Side-chain changes in a minibinder against a LysR-type helix-turn-helix domain

The binder covered a mostly helical surface on an HTH LysR-type domain-containing protein from a Flavobacteriales bacterium, where exposed tyrosine and tryptophan rings lay among arginines and serines. All structures and binding effects described here were computed, and none was measured.

Target sequence: MTKGPERLQVRSRIWIDRDGRAFLGGGRVALLERIASTGSISQAARELGISYRKAWGMVEAMERAAEEPLVERDSGGRGGGGTRLTPYGRRAVKVFRQMEQQCRDRVDELMEQARL

Starting binder, 93 residues: SKEKFKEIEKELLELLEKAKEKAKKEIKKEKSIEAKEEAKEEYKFIKSLLFDIKVLSGEDLKDAIKEGAEILVKMGMLSKEEKEKIIKEVEKE

The predicted pose of the binder on its target:
Amino acid sequence: MTKGPERLQVRSRIWIDRDGRAFLGGGRVALLERIASTGSISQAARELGISYRKAWGMVEAMERAAEEPLVERDSGGRGGGGTRLTPYGRRAVKVFRQMEQQCRDRVDELMEQARL
Amino acid sequence: SKEKFKEIEKELLELLEKAKEKAKKEIKKEKSIEAKEEAKEEYKFIKSLLFDIKVLSGEDLKDAIKEGAEILVKMGMLSKEEKEKIIKEVEKE
């Protein structure tokens, strides 16, 4: 079977709940990644095309579901303060992306084996 | 200037303290579960803005100030003209 432009493709999305509350998903993890790379909730929000209020709410909802802080603020010194991920926040991103990739790989294998 | 920016910050903190108390009272006035949750979220956001303006800097501080001005206009505690002036001054920094 060649991988031509007429080949069927499967797409998948995952999210993680805790006690029936949404915890992690693609958009929320993307926000955490942008916070980590920019050091700024405001810049992360701009890059994702969402408001600062919405970004704040996403972090708040994730932290409420986790019952653990995911971001920490540094009041700063030289150059001012910033925002970064906690060790738990970094682990959450890593775990989600690894799980997402393994799920994608598996469903892609199943799709290649499918006879549609 | 930095002195003008600090004056704006101080004035917003004072107004946001009043907005916080007003938002807290609004929670008690709401009858539906959904409206109460929205009012609680607004109250929590104002509390977070007050903390952020005092401890953050750079783009996060600027955004917290802009969001604070937005809330104050929504609550009738700041005019739209005053908000736009604040935003213009914040963008200079």

The binder initially met the target through its second and third helices. F45 lay against target Y52, R53 and W56, while E41, E42, D52 and D63 formed salt bridges with target arginines. Each candidate was compared with the parent sequence, meaning the best design up to that point.

The K40E form of the binder was predicted to grip the target more tightly, and it became the parent sequence. Neither side chain at this second-helix position kept steady contact with the target, so contacts did not explain the gain. Replacing a positive charge with a negative one may have suited the arginine-rich surface at longer range.

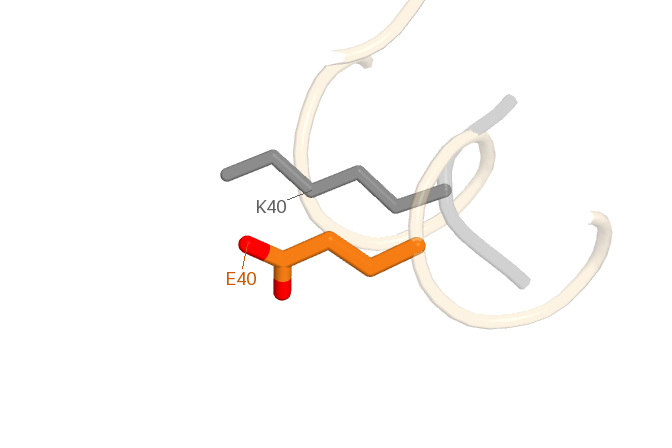
K40E, with the old side chain in gray and the new one in orange; target residues, blue in the close-ups, are too distant to appear here. Here and below, any dashes link polar atoms that lie close in one sampled model; some don't hold up in repeat predictions, and the text doesn't count them.

D52H pushed predicted binding sharply downward and was discarded. The second-helix aspartate had hydrogen-bonded to target Y52 and formed a salt bridge with target R73. With histidine, which is larger and usually neutral, the binder could not be placed reliably.

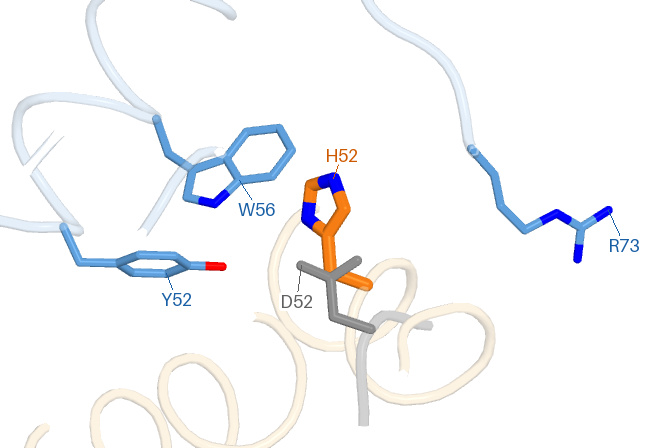
D52H with target Y52, W56 and R73.

Following S48K, the binder was expected to bind less tightly, and serine was retained. Lysine still lay against target W56 but lacked the serine's hydrogen bonds to target W56 and R73. Binder V55 also left target S75. New hydrogen bonds from binder S57 and D60 apparently did not compensate.

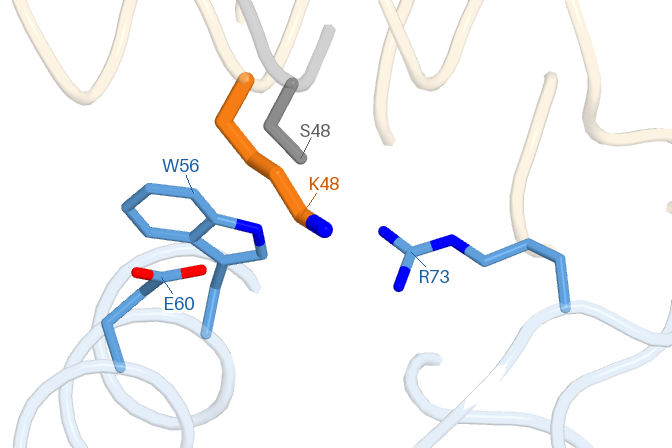
S48K with target W56, E60 and R73.

The F45Y/D63S/E67R mutant was predicted to bind far less avidly than the parent sequence and was dropped. F45 had rested on target R53 and W56. In the third helix, D63 had bonded to target S42 and R46, and both D63 and E67 had touched target Y52. No dependable binding arrangement emerged. Losing two acids beside a basic surface was a plausible cause, but no change was isolated.

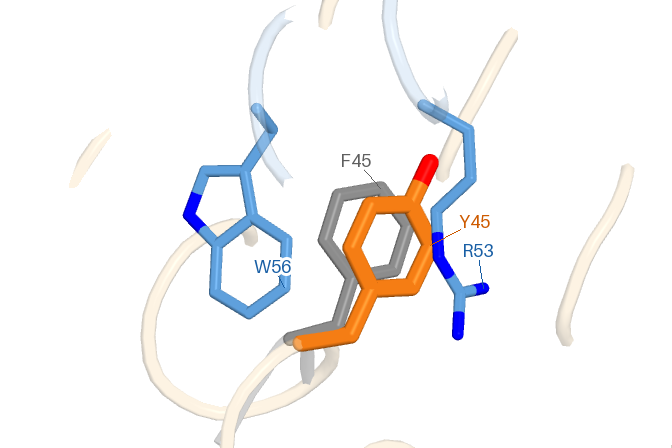
F45Y laid onto the earlier design's pose, with target R53 and W56.

The K44V/S48E/V55Q form gripped far less tightly in the prediction and was set aside. These second-helix changes removed the lysine that lay on target W56 and paired with target E60, the hydrogen-bonding serine, and the valine touching target S75. The binder's position became uncertain, and the loss could not be assigned to any one change.

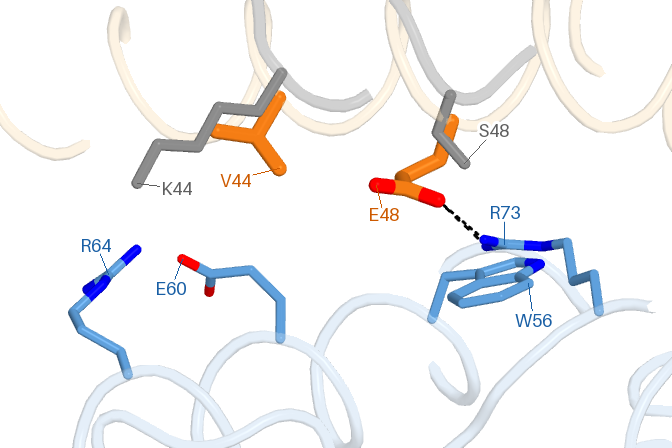
S48E and K44V with target W56, E60, R64 and R73.

A64L moved computed binding upward and was carried forward. The third-helix alanine had made no lasting contact, whereas leucine reached target S42 and Y52. The binder shifted, bringing L49 against target Y52 and giving S48 hydrogen bonds to it. Covering this tyrosine apparently outweighed the lost links from binder S48, D52 and V55 to target W56, R73 and S75, respectively.

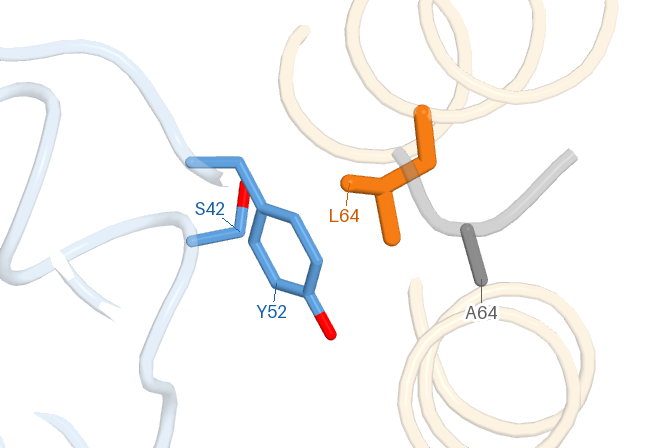
A64L with target S42 and Y52.

After D52L, the binder was expected to bind much less tightly, and aspartate stayed. In the shifted parent sequence, D52 touched and hydrogen-bonded to target Y52. Leucine has a similar branched shape but no charge or polar group, and it gave no credible complex, suggesting that shape alone was insufficient.

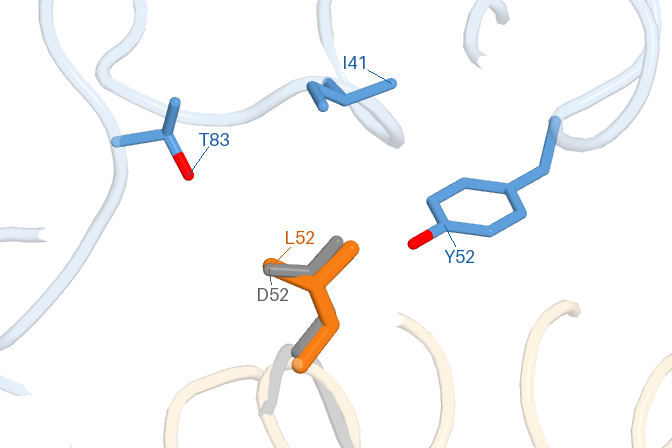
D52L laid onto the earlier design's pose, with target I41, Y52 and T83.

The L49Y/F51N/D60E mutant was predicted to bind far less avidly and was not kept. Tyrosine preserved the contact of L49 with target Y52, but asparagine only grazed target R73, where F51 had covered both R73 and G82. At binder position 60, glutamate still touched target Q43 but lost S42 and the salt bridge to R46, although binder E59 gained such a bridge. The individual effects were not separated.

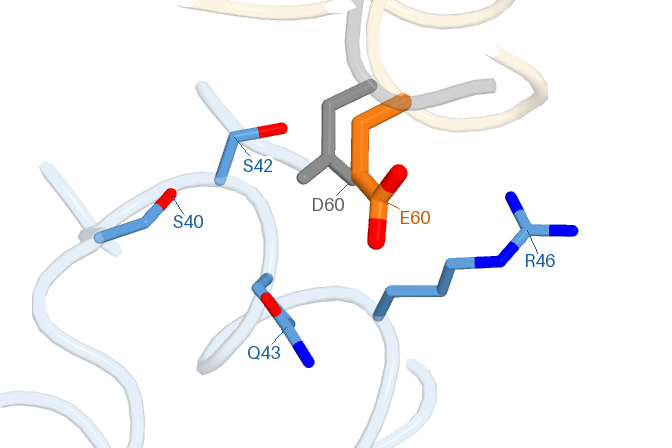
D60E with target S40, S42, Q43 and R46.

The D52Y form was modelled as gripping far less tightly and was rejected. Aspartate's hydrogen bond to target Y52 gave way to an unresolved binding arrangement. Tyrosine can also hydrogen-bond, so its bulk or lack of charge was the likelier problem.

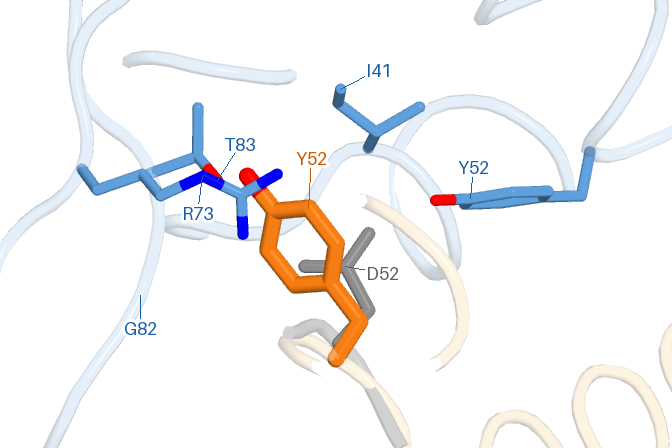
D52Y laid onto the earlier design's pose, with target I41, Y52, R73, G82 and T83.

E41P left predicted binding essentially where it was, and the parent sequence stood. The second-helix glutamate had leaned on target W56, while proline only brushed target W56, E60 and R64. Binder D52 regained its salt bridge with target R73. The glutamate's contact appeared dispensable, even though proline tends to disturb helices.

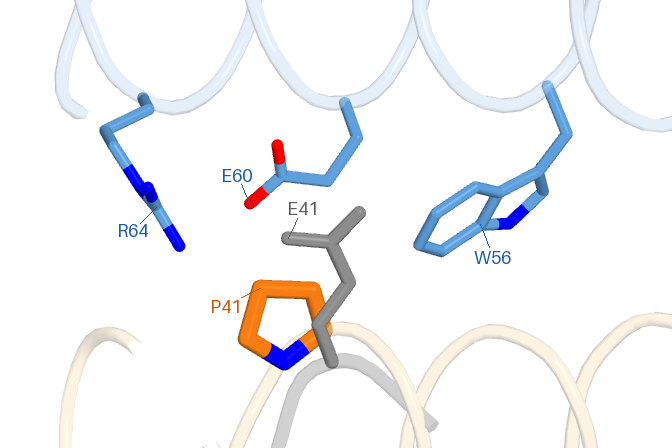
E41P with target W56, E60 and R64.

Following L64V, the binder was expected to hold the target less tightly, so leucine remained. The shorter valine touched target Y52 but no longer reached S42, and a restored bridge from binder D52 to target R73 did not rescue it. Together with the alanine result, this suggested that leucine's reach mattered.

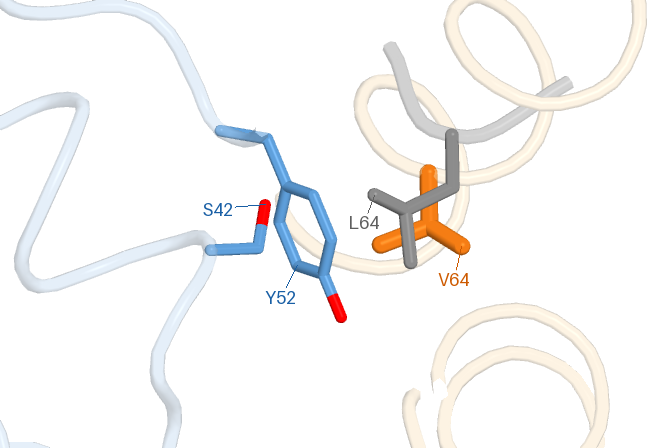
L64V with target S42 and Y52.

The F51L mutant was predicted to bind less avidly than the parent sequence and was discarded. Phenylalanine had lain across target R73 and G82, beside the helical surface, whereas leucine made no persistent contact. The bridge from binder D52 to target R73 again returned. A flat aromatic ring probably suited the arginine and glycine better than a branched chain.

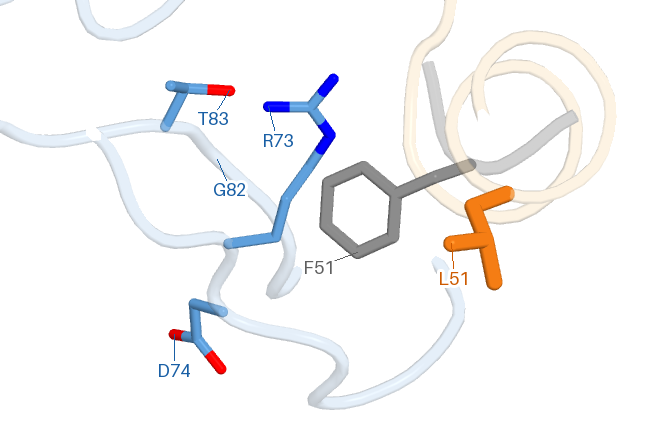
F51L with target R73, D74, G82 and T83.

The D52W form had a much weaker predicted grip and was dropped. Tryptophan replaced the acid bonded to target Y52 with a large neutral ring system. As with histidine, leucine and tyrosine here, no trustworthy placement was found, consistent with a need for negative charge.

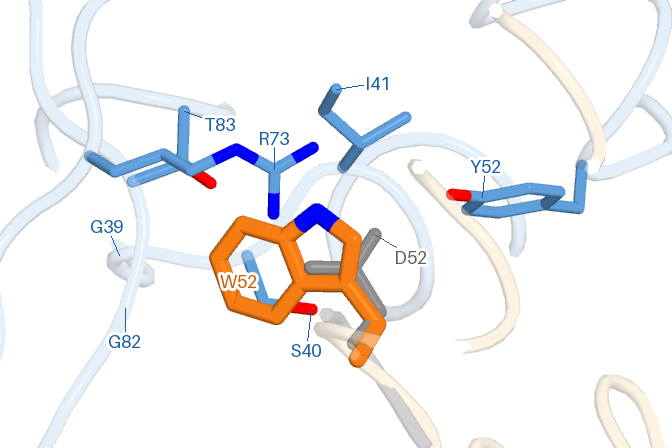
D52W laid onto the earlier design's pose, with target G39, S40, I41, Y52, R73, G82 and T83.

K44R/D52E/D60V raised computed binding, and all three changes entered the parent sequence. Arginine kept the lysine's contacts with target W56 and E60, though it lay near the like-charged target R64. The longer acid at binder position 52 still touched target Y52, but now hydrogen-bonded to target S40 and to the side chain and backbone of S42. Valine retained contact with target S42 while giving up Q43 and the R46 salt bridge. The new hydrogen bonds may have helped, but credit belonged to the combination.

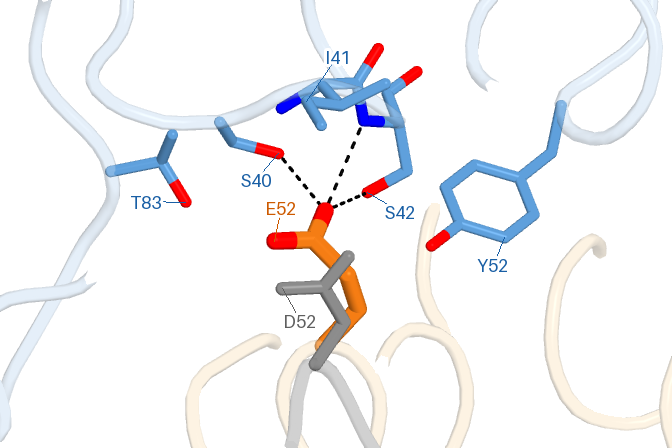
D52E with target S40, I41, S42, Y52 and T83.

With L56A, the binder was expected to bind more tightly, and the change was adopted. This loop leucine had touched target S40, whereas alanine made no sustained contact. Binder V60 gained contact with target R46, and E67 reached target S51 and the backbone of Y52, while binder S48 lost its backbone hydrogen bond to that tyrosine. Trimming the loop side chain may have let the third helix settle more favorably.

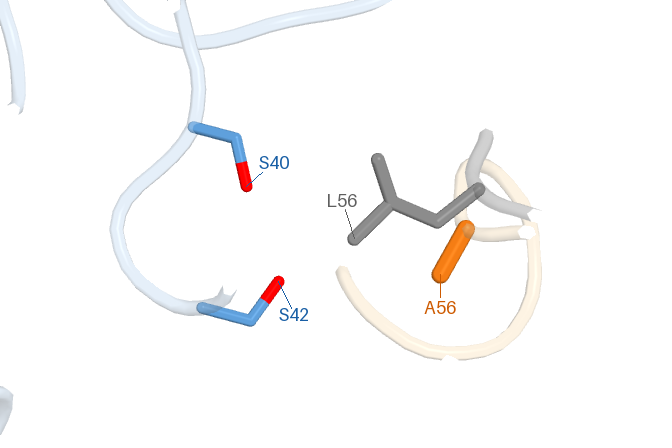
L56A with target S40 and S42.

The S79T mutant was predicted to bind about as avidly as the parent sequence and was not adopted. Neither residue at this loop position engaged the target consistently. Elsewhere, binder R44 gained contact with target W56 and V60 lost contact with target R46.

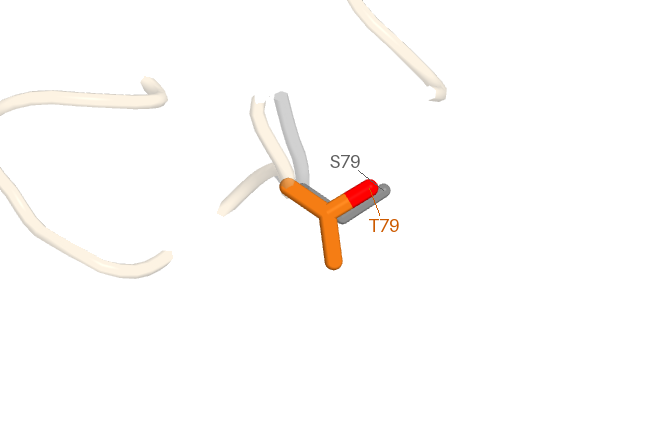
S79T, with no target residue near enough to be drawn.

The best design overall carried K40E/K44R/D52E/L56A/D60V/A64L. Its predicted binding was far better than that of the starting binder, and its interface was modelled with confidence.

Final sequence: SKEKFKEIEKELLELLEKAKEKAKKEIKKEKSIEAKEEAEEEYRFIKSLLFEIKVASGEVLKDLIKEGAEILVKMGMLSKEEKEKIIKEVEKE

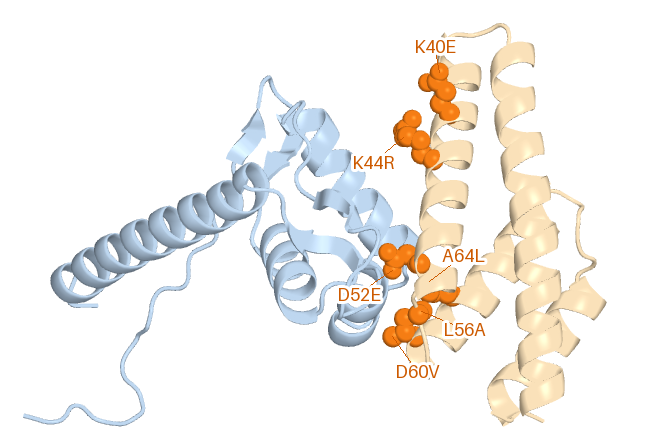
The final complex, with the target in pale blue, the binder in pale orange and side chains that differ from the start as orange spheres.

The predictions favored a binder that surrounded target Y52, using F45, S48, L49, E52, L64 and E67, while F45 and S48 also covered target W56. Position 52 of the binder appeared to need an acid, and its final glutamate engaged target S42 and R73. Leucine was preferred to alanine or valine at position 64, phenylalanine to leucine at 51, serine to lysine at 48, and alanine to leucine at 56. Binder E42, E59 and D63 paired with target R53 or R46, R44 paired with target E60, and V60 lay against target S42, Q43 and R46, although none of these was tested alone. Glutamate was also favored over lysine at binder position 40, away from direct contact. The predictions argued against neutral replacements at binder position 52, smaller side chains at 51 or 64, and a long basic side chain at 48.